# Editing a minibinder against UniProt O43061

Our target was the protein with UniProt accession O43061, or possibly one domain of it.

Target sequence: YNHSPEIQRSVYTLTGLAPSSKMAFVTMLTVRAANGENEVENTQQDWYYNSTRLLVHRLVKFKPTKSKYPVVVLAMKGIDQWKLDQLQEDGAIVKVVDPLYAHEVVDDVNDIALLDSRWSMMFTKLRVFEMYEYDRICFLDSDILPIKKMDKVFDVHQLSYSKDSVLFPPTLFYKPRRSIFWRRFTEEFAAYGLTRDDLYPYVFAAVSDPGMWHETPPPFKDYFNAGLFVFKPLKAHYKRLMALARFPKLYDNANMMEQSLLNFAYNSAGAFPWESLDWTFNGLWARKNDLPYLKAVHGKHWQPEGSLGYDEDTSKLWWDAFQEMQTYHDQQRNADLY

Starting minibinder sequence: SVSRLISSASLLLYLAQWLIRRAERLLKEGDFEEALEWLERALRWLQSALDLIREALELARQLGDEDLIQSAEQLIREAEDLLRKAEELIQDARQLAES

Predicted complex (target, then binder):
């Protein structure tokens, strides 16, 4: 963890939630093309749907990991109705959302790297920032598997700066202020007329993404993984994210999609530094030695053994979890027959 | 729905294949008793898959949906092939465990 000394002197935490605070876990289910699947692929399996069902089951039904908070599935328009019906029967709140296409978000599509179908809809995750009915959201990618209770993930801070500090106007980011894209962003964002009270206090917390690592615990890196993050939905922050998204040259690597945007928007050196969550909430590239500590594993563990470099013990854990879910459904089906 | 049943059964067949491949690896390593445990789990899931496919086939026939009928019949053939393989490996594992 490294915030600059100037940021640390200007930032303070506001803790405490009102007793009626409304929390939710939110995941997203996209169409198969948006997940980078080959259009000519002849697979009978929709692995993101399957993993979404498992995530819902683990947060709604499976007692060792069950949450007291609701689980919402944001389902992209175009998902088969029977999948939505099944997720509702599994206990999720299902909300259908329109995709956010790159050509609707970015000023100049030549400023982004082309992975047409995947890139075209990868901004759809930003719809989660419009869920203003909740006081805090924990977003999870659908390939995250809870293995212990997750509810303490919401124990994060509200963050603000001293009102006497001018060190962190929205113009203090990664890019030099001389960038034409930074100037265009700042001019347009200033026209929104947002005040400090619209922007602060805020919540944004995530787990450091160390890449492929071999130590337990993993080393800290000042770059977070966008597969799990906790935030307070605020209209001013959504407007800022959408304004930043227009200019991919600001966040340098458009191939990282929303992860690069979010890391730019909540950079530790900027106006809205991210809070580091405990690493055990998002187990990236998990290995056998990590498993006793993790609350969740993150990865496409349904893949054949050895593919993508996933650990065999973590893959077994995923399939054991699927088998438990199937046993649950078999028991419910048998109970309905008698 | 028929599509739900077929999707669930297809996923159980994939699980059974995974268990069988792991059991084959355990047999090569000489862990015959553990391989038998994995193979017996595979048989249980194959039977569960067949139960779902048979239900899906009956419903597809009631609806007169030829595409769903064909899908269910293909899954039955796949399940039967996996059953034969699992049973052969179980016999092999029991013989090796006794020697």
């Amino acid at each position: 963890y490294n915030h600059s000394p100037e940021i640390q002197r200007s930032v303070y935490t506001l803790t405490g939630l009102a007793p009626s605070s409304k929390m939710a876990f939110v995941t997203m289910l996209t169409v198969r093309a948006a997940n980078g699947e080959n259009e000519v692929e002849n697979t009978q399996q929709d692995w993101y749907y399957n993993s979404t069902r498992l995530l819902v089951h683990r947060l709604v039904k499976f007692k060792p990991t069950k949450s007291k908070y609701p689980v919402v599935v944001l389902a992209m328009k175009g998902i088969d109705q029977w999948k939505l019906d099944q997720l509702q029967e599994d206990g999720a709140i299902v909300k259908v959302v329109d995709p956010l296409y790159a050509h609707e978000v970015v000023d100049d599509v030549n400023d982004i790297a082309l992975l047409d179908s995947r890139w075209s809809m990868m901004f759809t995750k930003l719809r989660v920032f419009e869920m203003y009915e909740y006081d805090r959201i924990c977003f999870l990618d659908s390939d995250i598997l809870p293995i212990k209770k997750m509810d303490k993930v919401f124990d994060v801070h509200q963050l603000s700066y001293s009102k006497d500090s001018v060190l962190f106007p929205p113009t203090l980011f990664y890019k030099p202020r001389r960038s034409i894209f930074w100037r265009r962003f700042t001019e347009e964002f200033a026209a929104y007329g947002l005040t400090r009270d619209d922007l602060y206090p805020y919540v944004f917390a995530a787990v450091s993404d160390p890449g492929m690592w071999h130590e337990t615990p993993p080393p800290f890196k000042d770059y977070f993984n966008a597969g799990l993050f906790v935030f307070k939905p605020l209209k001013a922050h959504y407007k800022r994210l959408m304004a930043l998204a227009r200019f991919p040259k600001l966040y340098d690597n458009a191939n990282m999609m929303e992860q690069s945007l979010l890391n730019f928007a909540y950079n530790s050196a900027g106006a809205f530094p991210w809070e580091s969550l405990d690493w055990t909430f998002n187990g990236l590239w998990a290995r056998k030695n990590d498993l006793p500590y993790l609350k969740a594993v993150h990865g496409k563990h349904w893949q054949p053994e050895g593919s993508l470099g996933y650990d065999e013990d973590t893959s077994k854990l995923w399939w054991d979890a699927f088998q438990e879910m199937q046993t649950y459904h078999d028991q419910q089906r048998n109970a309905d027959l008698y | 729905s028929v599509s739900r049943l077929i999707s669930s059964a297809s996923l159980l067949l994939y699980l059974a294949q995974w268990l069988i491949r792991r059991a084959e690896r355990l047999l090569k390593e000489g862990d015959f008793e553990e391989a038998l445990e994995w193979l017996e789990r595979a048989l249980r899931w194959l039977q569960s898959a067949l139960d779902l496919i048979r239900e899906a086939l009956e419903l597809a026939r009631q609806l007169g949906d030829e595409d769903l009928i064909q899908s269910a019949e293909q899954l039955i053939r796949e399940a039967e092939d996996l059953l034969r393989k699992a049973e052969e490996l179980i016999q092999d594992a029991r013989q090796l465990a006794e020697s």

Every structure and outcome here came from a computer prediction, and none was measured.

## S8E, Q17A and W45L

Bottom line on S8E, Q17A and W45L: poorer predicted binding than the starting design, our first baseline. The binder's first helix gained an acid and lost an amide, while its second traded a broad aromatic ring for leucine. Neither design could be placed reliably on the target, so contacts couldn't explain the decline, and no single edit could be blamed. The baseline stayed.

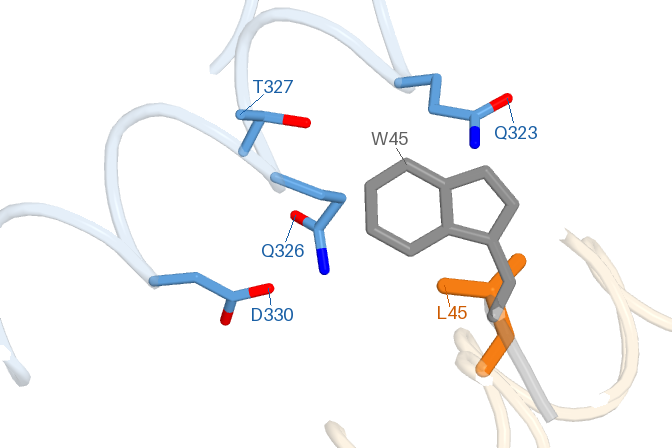
W45L near target Q323, Q326, T327 and D330, with the old side chain in gray, the new one in orange and target residues in blue. The close-ups each come from a single predicted structure, whose polar contacts are dashed; the text follows the consensus of the predictions, so the two can differ.

## S3R

Per the model, S3R probably left recognition of the target about where it was. A small serine near the beginning of the first helix became a long, positive arginine, but the binder's placement remained uncertain. The edit wasn't kept.

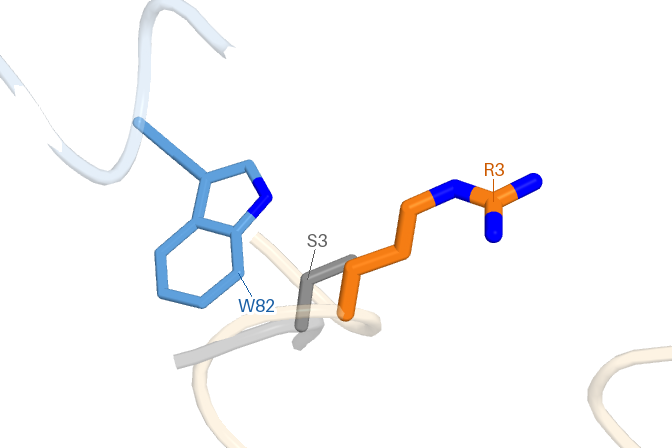
The binder's S3R edit with target W82.

## R4K, L11I and E34S

Honestly, the variant with R4K, L11I and E34S looked like a step backward in the prediction. It combined two conservative edits in the first helix with the removal of an acid from the second. Again there was no trustworthy interface to interpret, and the starting design remained the baseline.

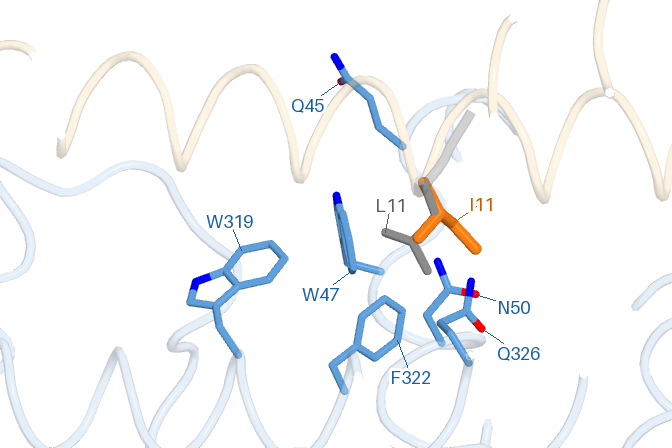
The binder's L11I edit with target Q45, W47, N50, W319, F322 and Q326.

## Y14F, E29R and W38E

So, the Y14F, E29R and W38E variant versus the baseline: the variant was predicted to bind far more tightly. Now we had a well-defined complex. In the binder's first helix, F14 rested against target Q45 and W47, and R29 formed a salt bridge with target E312. In the second helix, E38 only grazed target K316.

Why might that help? Dropping tyrosine's hydroxyl may have made the ring easier to bury beside a tryptophan, and reversing the charge at binder position 29 may have turned repulsion into attraction. Removing a bulky tryptophan could have mattered too. The edits arrived together, so none earned the credit alone, and all three entered the new baseline.

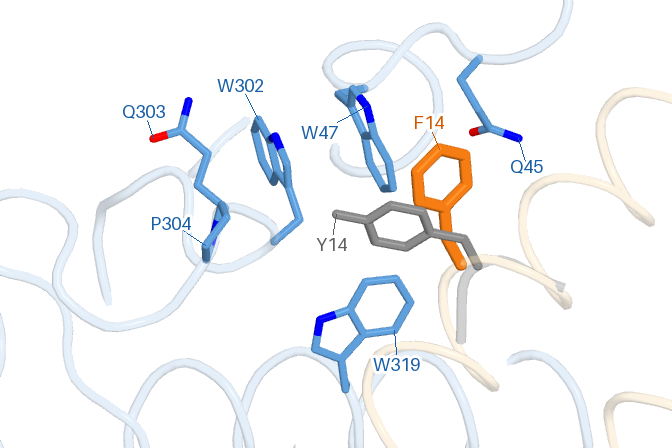
The binder's Y14F edit with target Q45, W47, W302, Q303, P304 and W319.

## R4H

Bottom line on R4H: weaker modelled binding. Early in the first helix, binder R4 had lain against target W82 and hydrogen-bonded to target Q86. Histidine kept the tryptophan contact but lost the bond, plausibly because it was too short. Farther along, binder S7 came away from target W82, and binder L11 from target W319. The baseline kept its arginine.

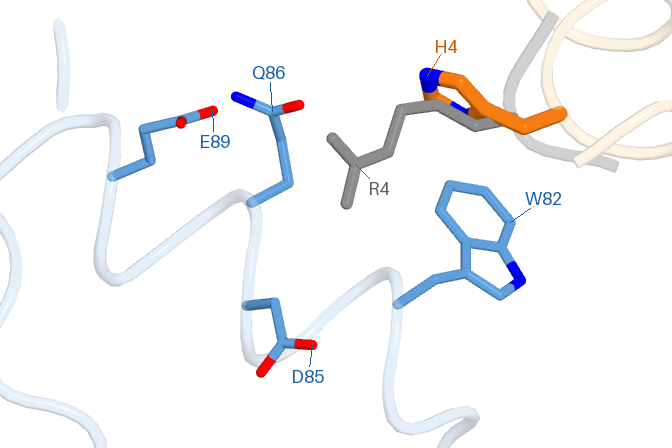
The binder's R4H edit with target W82, D85, Q86 and E89.

## S3R

Per the model, S3R on this baseline probably left recognition intact. The serine had only brushed target W82, and the arginine found no consistent partner. Binder S10 switched its hydrogen bond from target Q45 to Q44, with no apparent net benefit. Position 3 seemed peripheral, and the edit was set aside.

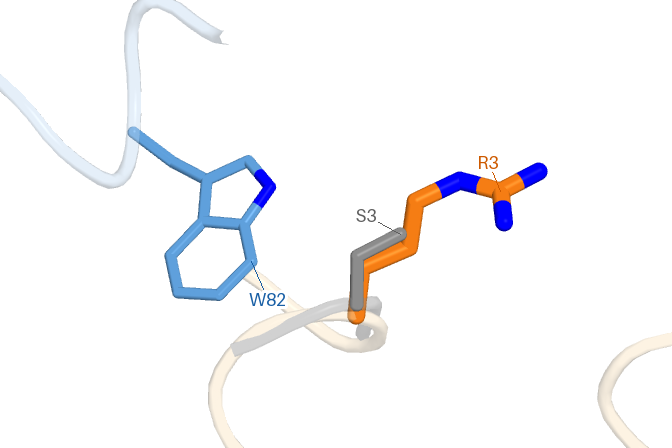
The binder's S3R edit with target W82.

## L11I

Honestly, L11I looked like a wash for predicted binding. This first-helix leucine had nestled among target Q45, W47, N50, W319 and F322. Isoleucine, which branches closer to the backbone, let go of Q45 but held the rest, while binder L12 lost touch with target F322. That largely aromatic patch apparently accepted either hydrophobic shape. The baseline didn't change.

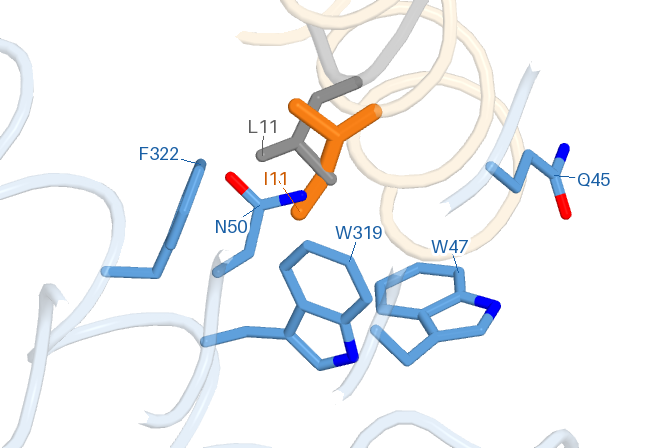
The binder's L11I edit with target Q45, W47, N50, W319 and F322.

## R4K and L11I

So, R4K with L11I versus the baseline: the variant bound more tightly in the prediction, and both edits were carried forward. Like arginine, binder K4 offered a long hydrocarbon stem to target W82 and a hydrogen bond to target Q86. Binder I11 again kept the aromatic patch without target Q45, and binder S7 traded a backbone hydrogen bond to target Q45 for a bond to target D46.

Because L11I alone had been neutral, the gain pointed to lysine, by itself or in partnership with isoleucine. Notice that this pair had fared worse alongside E34S in the starting design, so the surrounding sequence seemed to matter.

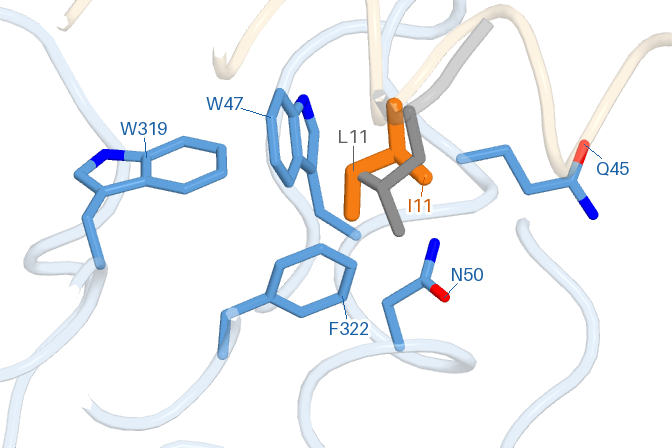
The binder's L11I edit with target Q45, W47, N50, W319 and F322.

## S1Q, I11L and L12T

Bottom line on S1Q, I11L and L12T: much poorer predicted binding. At the binder's tip, Q1 leaned on target W82, which serine had only skimmed. But the restored L11 regained target Q45 while losing W319, and T12 scarcely reached target Q326, where leucine had packed. Binder S7 also lost target D46 and W82.

Threonine is shorter, more polar and less comfortable in a helix than leucine, so it was a reasonable suspect, though no variant isolated it. None of these edits was kept.

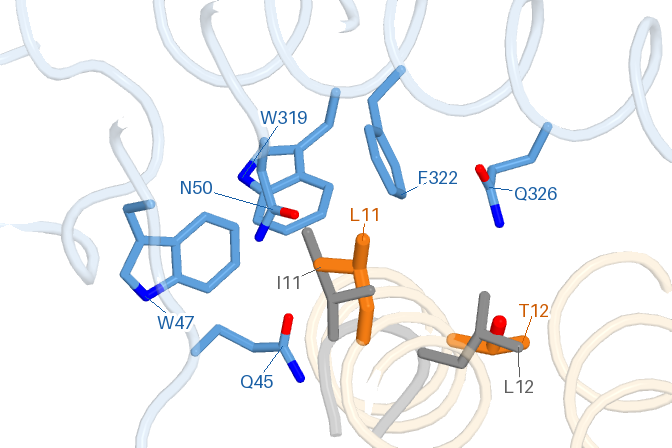
The binder's I11L and L12T edits with target Q45, W47, N50, W319, F322 and Q326.

## S3R

Per the model, S3R next to binder K4 probably made little difference to recognition. Serine and arginine alike made only glancing contact with target W82. The bond from binder S7 to target D46 disappeared without an evident cost, which argued against that bond alone explaining the earlier gain. The baseline stood.

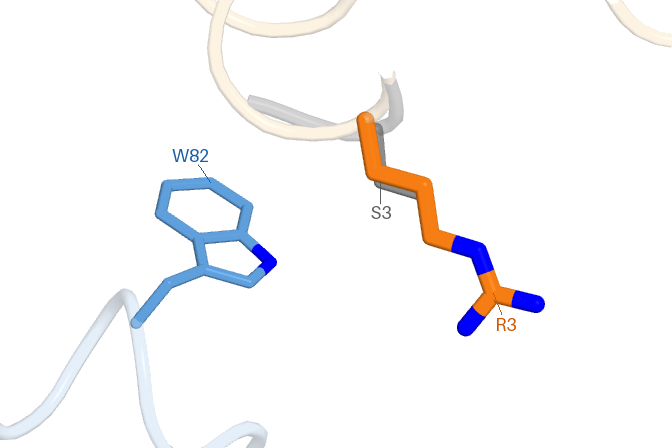
The binder's S3R edit with target W82.

## S8E

Honestly, S8E looked like an improvement in predicted binding, though a slight one, and it joined the baseline. Neither serine nor glutamate at this first-helix position held a lasting contact with the target, so contacts didn't explain it. Glutamate favors helices more than serine does, which might have steadied this stretch.

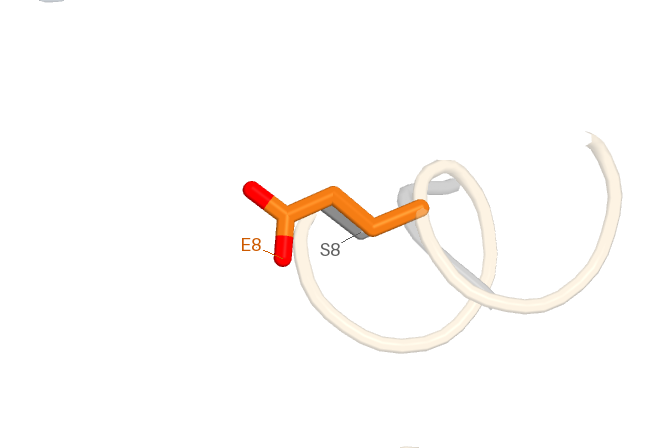
The binder's S8E edit, with no target residue near enough to be drawn.

## K4L, R29N and W45R

So, K4L, R29N and W45R versus the baseline: the variant was predicted to bind far more weakly, and it no longer had a reliable placement. Think about what was replaced. Binder K4 had engaged target W82 and Q86, and binder R29 had paired with target E312. From the second helix, W45 had lain against target Q323 and Q326, hydrogen-bonding to the former.

Leucine's side chain cannot hydrogen-bond, asparagine has no charge, and arginine lacks tryptophan's broad ring. Several anchors may have gone at once, though their shares couldn't be separated. The variant was dropped.

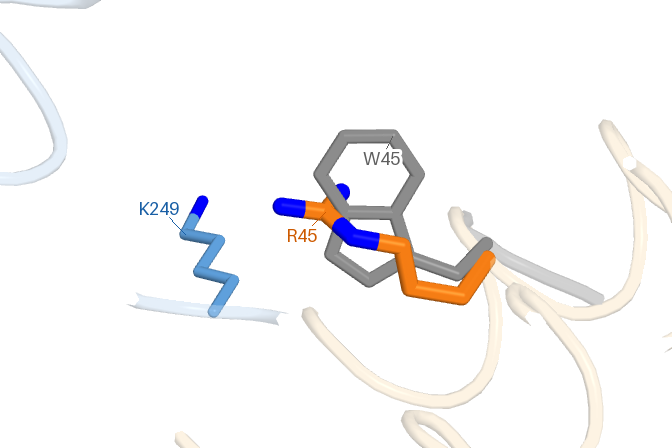
The binder's W45R edit with target K249, the old binder superimposed on the new pose.

## S3R, Q17S and E34S

Bottom line on S3R, Q17S and E34S: computed binding was essentially unaffected. This time binder R3 made a salt bridge with target D80, replacing serine's light touch on target W82. Binder positions 17 and 34, in the first and second helices, had no regular partners before or after. A salt bridge at the rim competes with water and may have added little, or the edits may have offset one another. The baseline was retained.

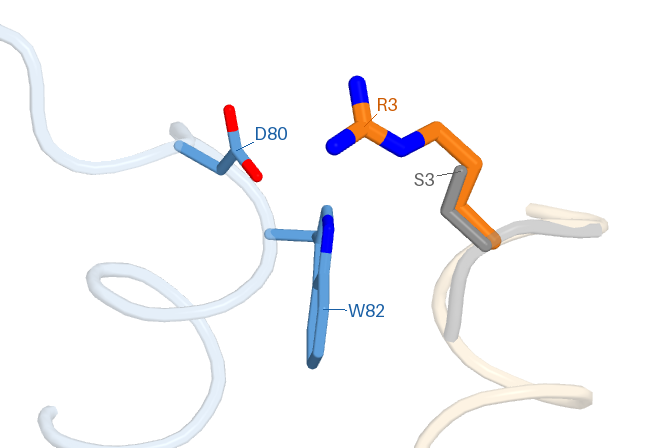
The binder's S3R edit with target D80 and W82.

## S7W

Per the model, S7W probably impaired recognition of the target. The small first-helix serine had hydrogen-bonded to target D46 and sat against W82. Tryptophan spread across target Q44, Q45, D46, Y49, W82 and K83, with a hydrogen bond to N50 and a backbone one to Q45.

That broader footprint didn't explain the decline. Perhaps the ring crowded the site, or shielded polar groups from water without compensating them. Serine stayed.

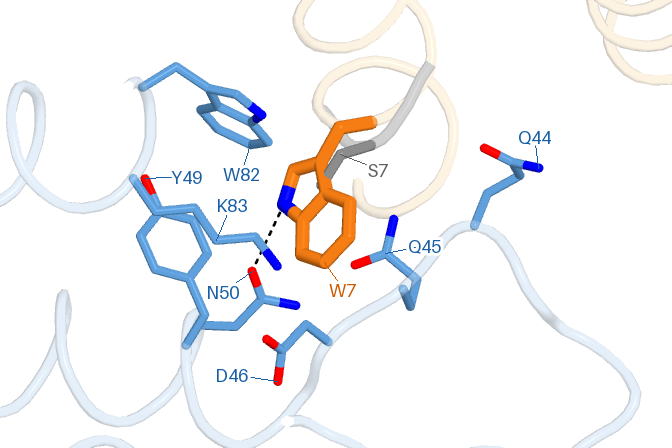
The binder's S7W edit with target Q44, Q45, D46, Y49, N50, W82 and K83.

## R4K, S8E, L11I, Y14F, E29R and W38E together

The best design overall carried these six edits. It had a confidently modelled interface and was predicted to bind far better than the start.

Final sequence: SVSKLISEASILLFLAQWLIRRAERLLKRGDFEEALEELERALRWLQSALDLIREALELARQLGDEDLIQSAEQLIREAEDLLRKAEELIQDARQLAES

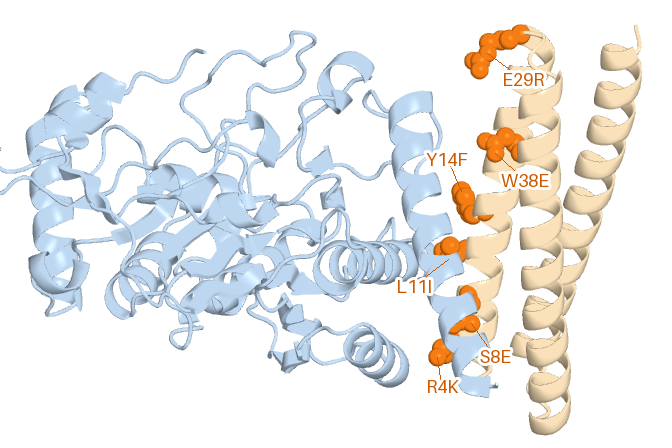
The whole final complex, with the target in pale blue, the binder in pale orange and side chains that differ from the start as orange spheres.

So what did this target want? The predictions favored a helix with a hydrophobic face, where binder I11, F14 and L15 together covered target W47, W319 and F322. Binder W18 extended that face and hydrogen-bonded to target E305, while binder W45 met target Q323 and Q326 from the second helix. Positions 15 and 18 were never edited, so their case rested on structure alone.

At one end, the predictions favored a long hydrogen-bond donor at binder position 4, best of all lysine alongside I11, for target W82 and Q86. Nearby, they preferred small, polar serine to tryptophan at binder position 7. At the other end, they favored positive charge, with binder R22 and R29 both pairing with target E312.

And what to avoid? The predictions argued against histidine at binder position 4, against stripping the anchors at 4, 29 and 45 together and, less certainly, against threonine at 12. Arginine at position 3 never brought a clear predicted gain, even when it found a salt bridge.